# Minibinder designs against a Chitinophaga lutea DUF2262 protein

The target was the DUF2262 domain-containing protein from Chitinophaga lutea.

Target sequence: MQIINKQMDGQVLKGEVLLPGRAQVIQVAFEPDEEIQAPDDEFYAYLISRAAAFVASLSPEAEMAVKEQVSAEITDAAYSQDDEAPIGDAYAQLRDDLQLQQISFFPDDMVWTYSAGTIFAGNIISVQIGYDLEIIEVMVLD

Starting binder sequence: SFKEKRTVIFKTIDGIPVVFMLFEVEGEVKRYRHEPKNPEDEKEIKELYEILRKNPSEETLEKLIKILESN

Predicted starting complex, target first:
Amino acid sequence: MQIINKQMDGQVLKGEVLLPGRAQVIQVAFEPDEEIQAPDDEFYAYLISRAAAFVASLSPEAEMAVKEQVSAEITDAAYSQDDEAPIGDAYAQLRDDLQLQQISFFPDDMVWTYSAGTIFAGNIISVQIGYDLEIIEVMVLD
Amino acid sequence: SFKEKRTVIFKTIDGIPVVFMLFEVEGEVKRYRHEPKNPEDEKEIKELYEILRKNPSEETLEKLIKILESN
Repeated sequence: MQIINKQMDGQVLKGEVLLPGRAQVIQVAFEPDEEIQAPDDEFYAYLISRAAAFVASLSPEAEMAVKEQVSAEITDAAYSQDDEAPIGDAYAQLRDDLQLQQISFFPDDMVWTYSAGTIFAGNIISVQIGYDLEIIEVMVLD
Repeated sequence: SFKEKRTVIFKTIDGIPVVFMLFEVEGEVKRYRHEPKNPEDEKEIKELYEILRKNPSEETLEKLIKILESN
């Protein structure tokens, strides 16, 4: 995995990576958990190695499946059985509006950051997700 | 760690802040829609949620749910 424009910002190692099947790079970050007080070069080397293995196995199909699930969870939270059904194909409309911007790699999981420029303009969509692609949390922030 | 899948939305709709939350309570998935009265109330919800994420406890969860169920 080739990381370009590497830069340390505090304890966060930042860079850019081209995911399989993409024409444009995304932002990547390598970060300690709160439990790690003084990360050393060995910590970042380990985390980059784990991220490299993950990225090598990440298919465009798996990426789309995550995107579909993120859309479904946001849409389900915003609508309930006591409300009217979503107008039109709300699941597909949000799915198509979601754009992956960054992956932050932590020792045990990741945070995937999306934008949705039409439906959630100006919001940040933060997805806590395991290396097995199990979604733990979806958070939309103003 | 808070183990159950959670969805949380902080959004402003027509100038009115709205919070949506979906998570499991006692084996049931619960959906909450709440309109904070002011920015300080929204901040309290965010702080309680952050505490819960890091150190799950029944006390913190009950405080959060009480606020989400209020109007």

All structures and binding outcomes here are computed predictions, and none was measured in an assay.

## The first strand and the helix at target E137

The first design made R53→N in the binder's first helix, where arginine lay against target E137 and formed a salt bridge with it. With this edit, the binder was predicted to bind more loosely than the starting design, which remained the incumbent. Asparagine managed only a hydrogen bond to E137, so the lost charge and reach probably mattered.

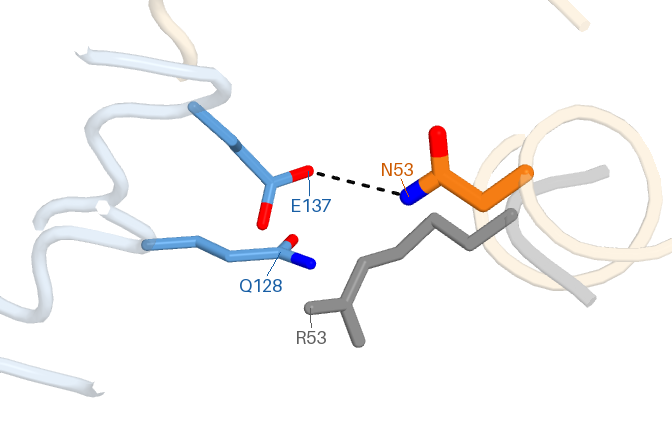
R53→N near target Q128 and E137, with the old side chain gray, the new one orange and target residues blue. In every panel, a dashed line is a polar contact in that particular model; only those that persist from model to model count as bonds in the text.

I9→A + F10→M changed the binder's first strand. I9 had rested on target I74 and V140, while F10 touched L141 and paired its backbone with V140. The result was likely a far poorer binder than the incumbent. No reliable pose emerged. Shrinking these hydrophobic side chains may have hollowed out the interface, though neither edit was tested alone.

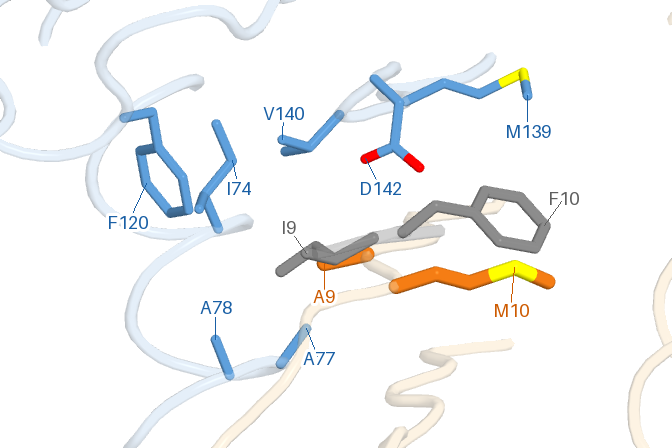
I9→A + F10→M near target I74, M139 and V140.

T7→G + R53→K altered a first-strand threonine that touched target A77 and V138, along with the arginine at E137. The pair seemed to hurt predicted binding badly, and the complex could not be modelled with confidence. Lysine retains the positive charge, so the suspect was glycine, which leaves a gap and loosens strands, but the effects were not separated.

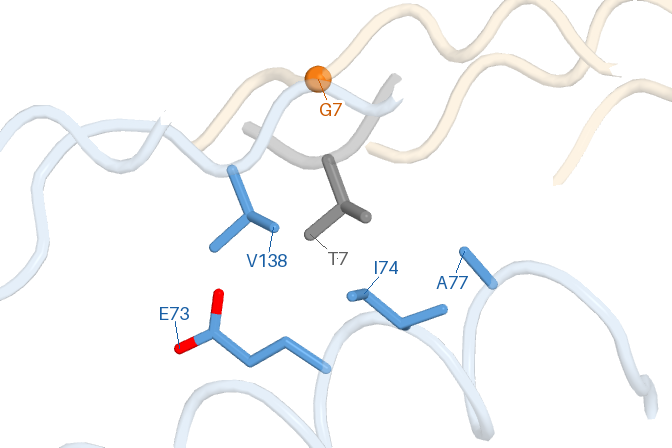
T7→G, laid onto the earlier design's pose, near target A77 and V138.

E4→R + F20→W changed a binder loop residue that grazed target I136 and a second-strand ring lying on A77 and A78. This form was predicted to perform on a par with the incumbent and was not kept. Both new residues retained the old contacts, and binder K11 gained a hydrogen bond to target N123. The small alanines apparently left room for a larger ring.

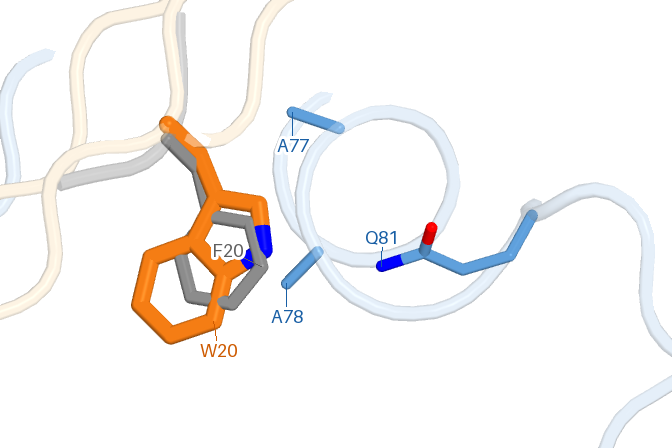
F20→W near target A77, A78 and Q81.

R6→Y + I9→L again edited the first strand. R6 had paired its backbone with target I136 and V138 and formed a salt bridge with E137, while I9 touched I74 and V140. With both edits, modelled binding was far looser, and no trustworthy pose was found. The missing charge or leucine's different branching could each have been responsible.

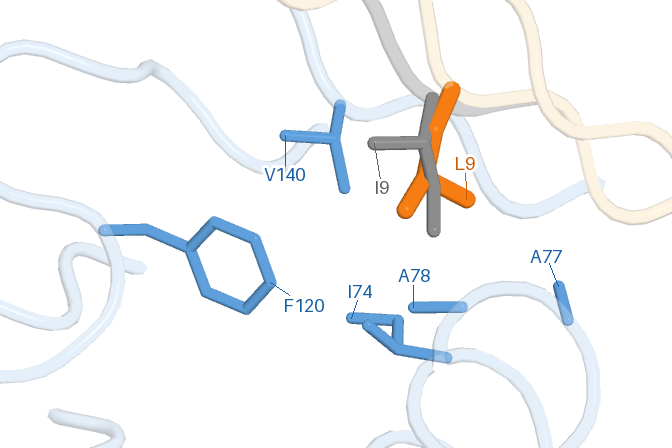
I9→L near target I74, F120 and V140.

## Along the paired strand

F10→Y + S57→T combined the ring on target L141 with a binder loop residue that had no lasting target contact. This was likely a better binder by prediction, and it became the incumbent. Y10 kept the L141 contact and the backbone bond to V140, and also reached M139, while T57 stayed clear. The broader packing may have helped, but the gain belonged to the pair.

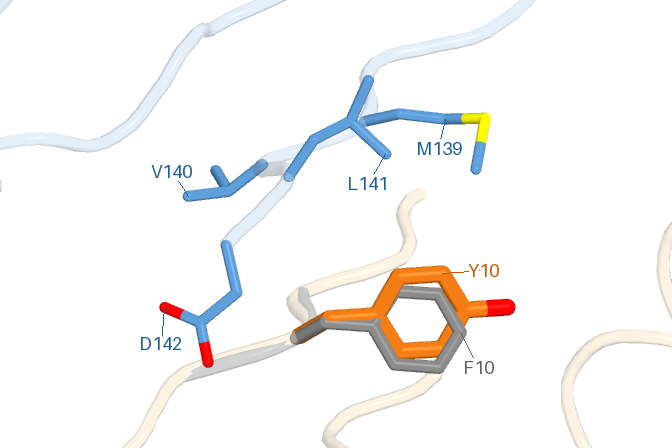
F10→Y near target M139, V140 and L141.

E4→V + I45→V changed the loop residue skimming target I136 and a first-helix residue away from the target. The edits seemed to help predicted binding and were both carried forward. Neither valine added a contact, and packing was lost between binder K5 and target E73 and between binder V8 and target M139. The contacts did not explain the gain.

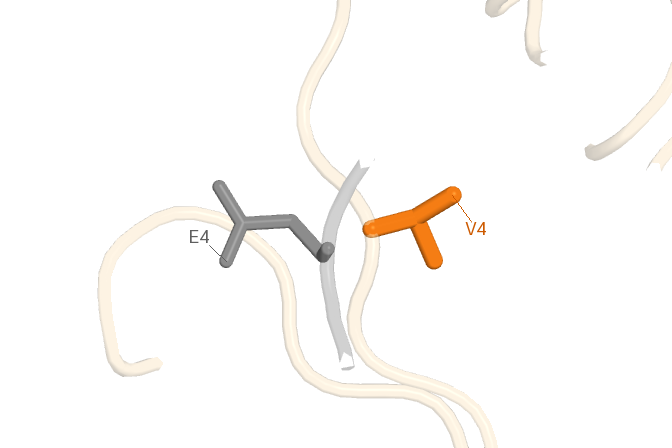
E4→V, with no target residue close enough to be drawn.

V8→I + Y10→F changed the valine whose backbone paired with target V138 and V140, and the tyrosine on M139 and L141. This form was predicted to perform worse than the incumbent and was dropped. All of those contacts persisted, leaving no clear cause in either the added bulk or the missing hydroxyl.

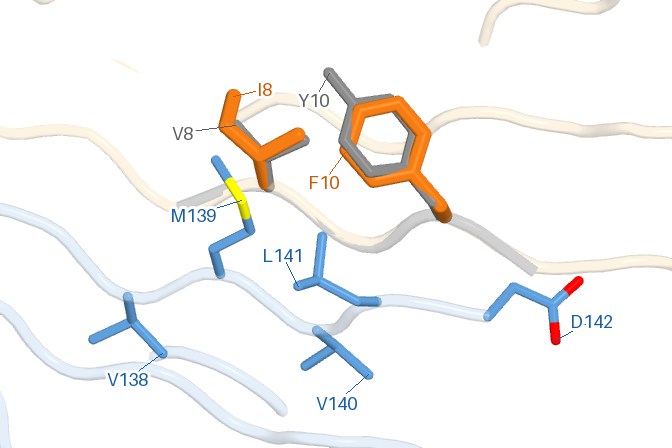
V8→I + Y10→F near target V138, M139, V140 and L141.

R6→N + K11→P replaced the arginine bridging to target E137 and a first-strand lysine that only brushed F120 and D142. With these edits, the binder was expected to bind far more loosely, and its placement was uncertain. Asparagine lacks arginine's charge, and proline cannot donate a backbone hydrogen bond, so either could have upset the strand.

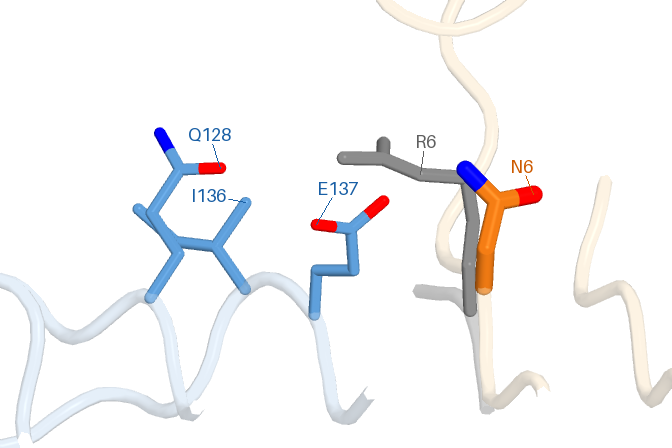
R6→N near target Q128, I136 and E137.

T7→L enlarged the threonine that sat against target E73, A77 and V138 in the incumbent. The prediction was a far poorer binder, with no dependable pose. Leucine was probably too bulky for this spot between the target's helix and strand, and it also lacked threonine's hydroxyl and strand-favoring branch.

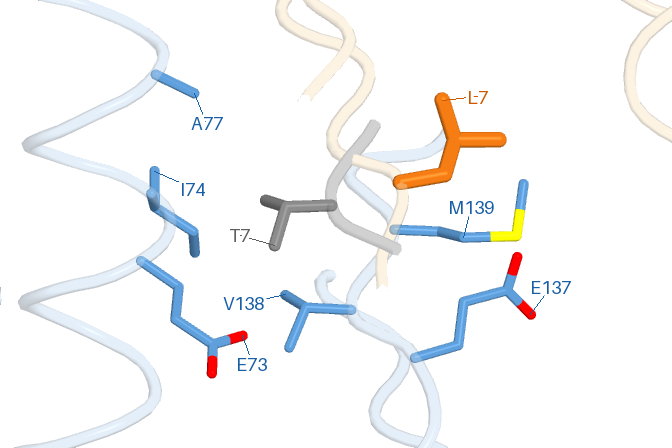
T7→L near target E73, A77 and V138.

Y10→F + R31→K changed the ring on target M139 and L141 and a third-strand arginine resting on S80. The pair seemed not to matter for predicted binding and was not kept. F10 held its backbone bond to V140 but lost its packing, while K31 hydrogen-bonded to S80. Either the edits offset each other or the tyrosine hydroxyl was not essential.

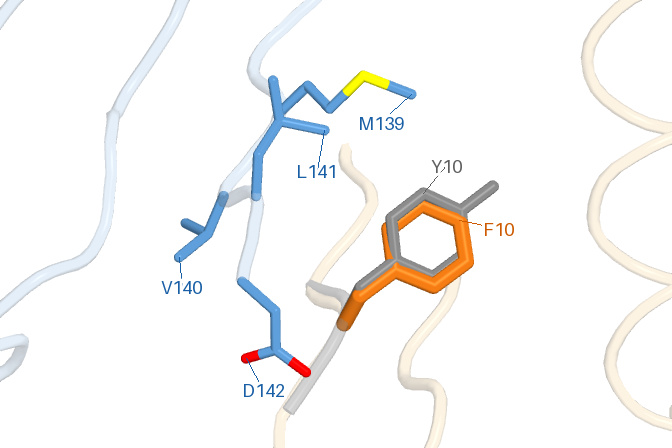
Y10→F near target M139, V140 and L141.

V8→A + N55→D altered the valine paired with target V138 and V140 and a binder loop residue off the interface. This form was predicted to perform on a par with the incumbent, which stayed. A8 preserved the backbone bonds and D55 remained clear, although binder T7 lost its packing on target E73. Position 8 apparently contributed mainly through its backbone.

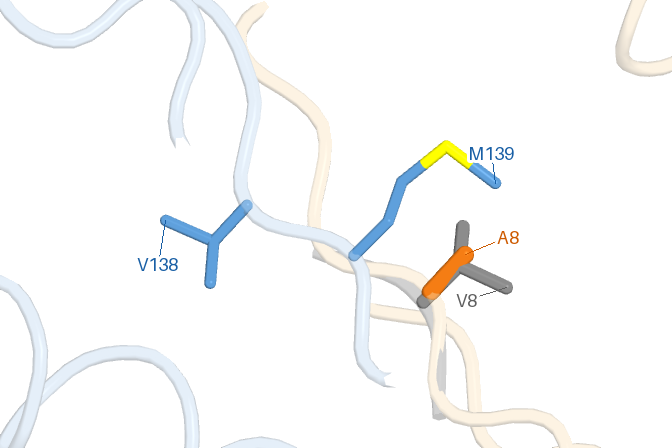
V8→A near target V138 and M139.

T7→Y put an aromatic ring where the binder's threonine met target E73, A77 and V138. With it, predicted binding was far looser. Y7 touched E73, I135 and V138 but no longer A77, and binder K5 lost its salt bridge to target E73 and its contact with I135. As with leucine, the site appeared too tight for a large side chain.

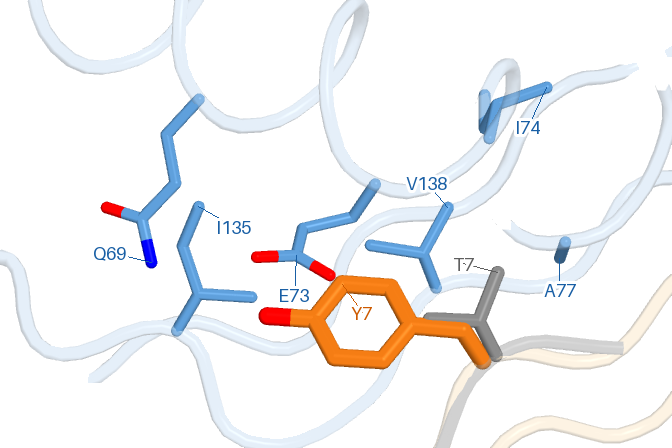
T7→Y near target E73, A77, I135 and V138.

## The target helix and the interface edges

L22→K changed a second-strand leucine lying on target D76 and A77. The prediction was a better binder, which became the incumbent. K22 kept that packing and formed salt bridges with E73 and D76. Binder R31 also bridged to D76, and binder K5 packed on E73 again. Lysine probably suited this acidic helix face because its long stem could replace leucine while its tip supplied positive charge.

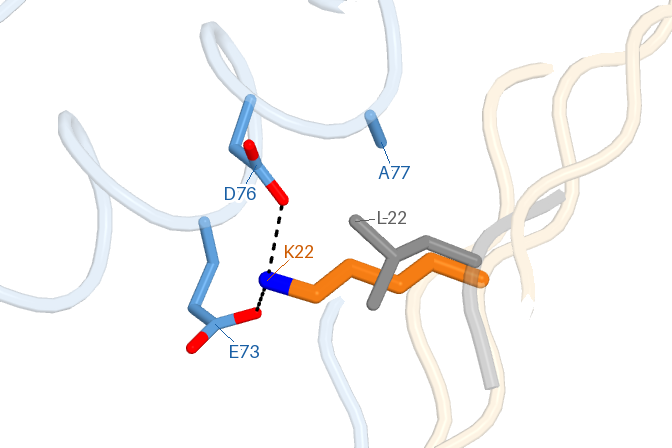
L22→K near target E73, D76 and A77.

R33→E + R53→M changed a third-strand arginine glancing off target Q81 and the helix arginine that packed on M139 and bridged to E137. The pair seemed to hurt predicted binding and was dropped. E33 had no lasting contact and M53 only packed on E137, although binder R6 gained a hydrogen bond to target Q128. Losing the salt bridge was a plausible cause, as with R53→N, but R33→E may have contributed.

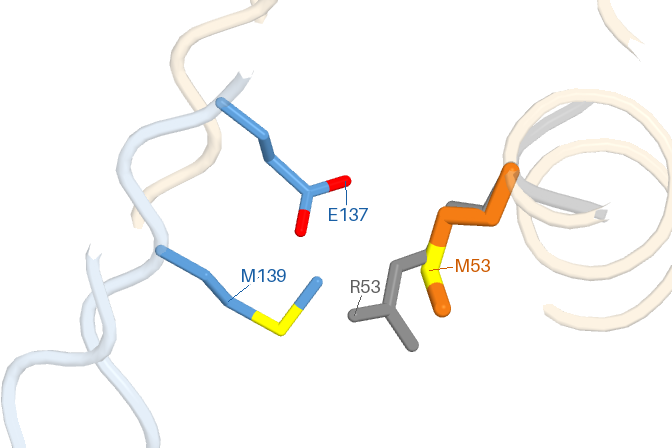
R53→M near target E137 and M139.

F2→I + M21→E changed binder residues in a loop and the second strand, neither in steady contact with the target. This form was predicted to perform far worse than the incumbent. The new residues also stayed clear, but the interface shifted. Binder F20 lost target A77, and binder Y49 lost M139 and traded its E137 hydrogen bond for one to the I136 backbone. Binder V8 and I9 gained packing on M139 and A77, respectively. The new charge at position 21 may have disturbed the binder's own fold.

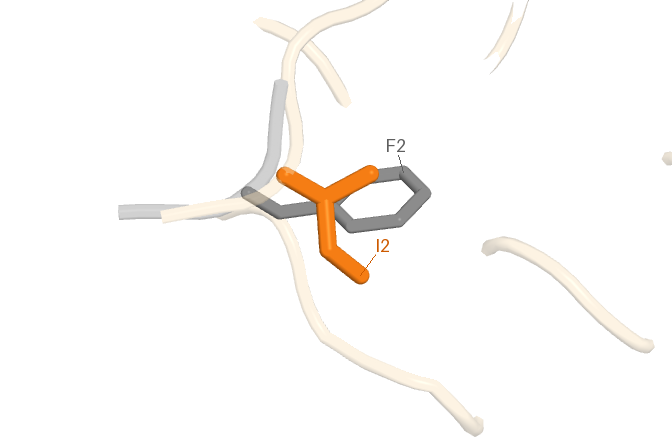
F2→I, with the old binder laid onto the new pose and no target residue close enough to be drawn.

K3→S shortened a binder loop residue with no persistent target contact. With it, the binder was predicted to bind as before, and the edit was not kept. S3 stayed clear, binder K5 left target E73 and I135 for a salt bridge with E134, and binder R6 hydrogen-bonded to Q128. Swapping acidic partners may have cost K5 little.

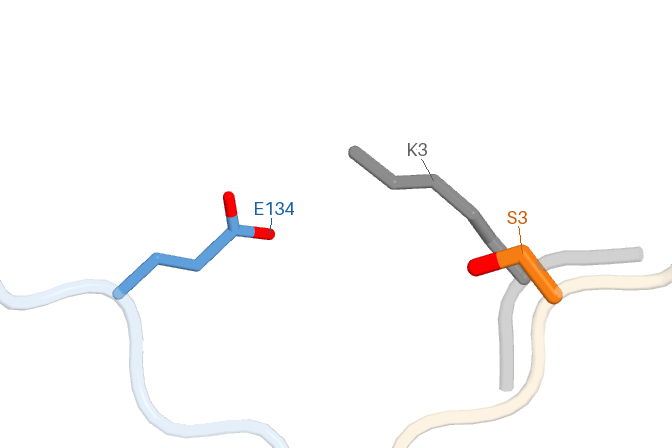
K3→S near target E134.

Y49→H changed a first-helix tyrosine that hydrogen-bonded to target E137 and packed on both E137 and M139. The modelled binder was likely on par with the incumbent, which stayed. H49 kept the hydrogen bond and the M139 contact, though packing on E137 was lost, as was that of binder Y10 on target L141. A smaller polar ring apparently sufficed.

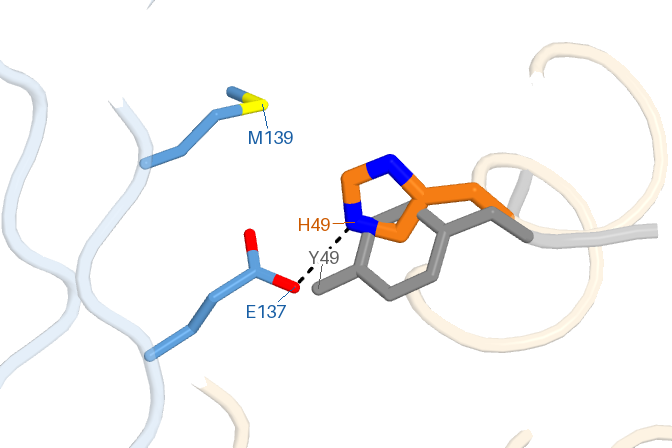
Y49→H near target E137 and M139.

## The whole interface

The best design carried E4→V + F10→Y + L22→K + I45→V + S57→T. It was predicted to bind far better than the start, with a confidently modelled interface.

Final binder sequence: SFKVKRTVIYKTIDGIPVVFMKFEVEGEVKRYRHEPKNPEDEKEVKELYEILRKNPTEETLEKLIKILESN

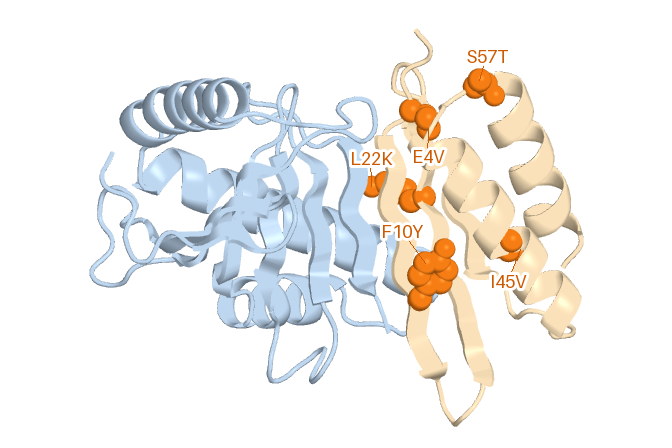
The final complex, with the target pale blue, the binder pale orange and side chains that differ from the start as orange spheres.

The predictions favored a binder strand whose R6, V8 and Y10 backbones paired with target I136, V138 and V140. Along it, they favored a compact threonine at position 7, where larger residues were costly. Isoleucine at 9 and an aromatic ring at 10 also looked worth keeping, though that evidence came from combined edits. Position 8 tolerated alanine.

Positive charge was favored beside the target's acids, with binder R6 and R53 at E137, and binder K5, K22 and R31 around E73 and D76. An aromatic ring at binder position 20 suited target A77 and A78, and a hydrogen-bonding ring at 49 suited E137 and M139.

The predictions argued against bulk at binder position 7 and neutral replacements for R53. Less certainly, because they came in pairs, they also argued against replacing R6, putting glycine or proline in the paired strand, and placing an acid at position 21.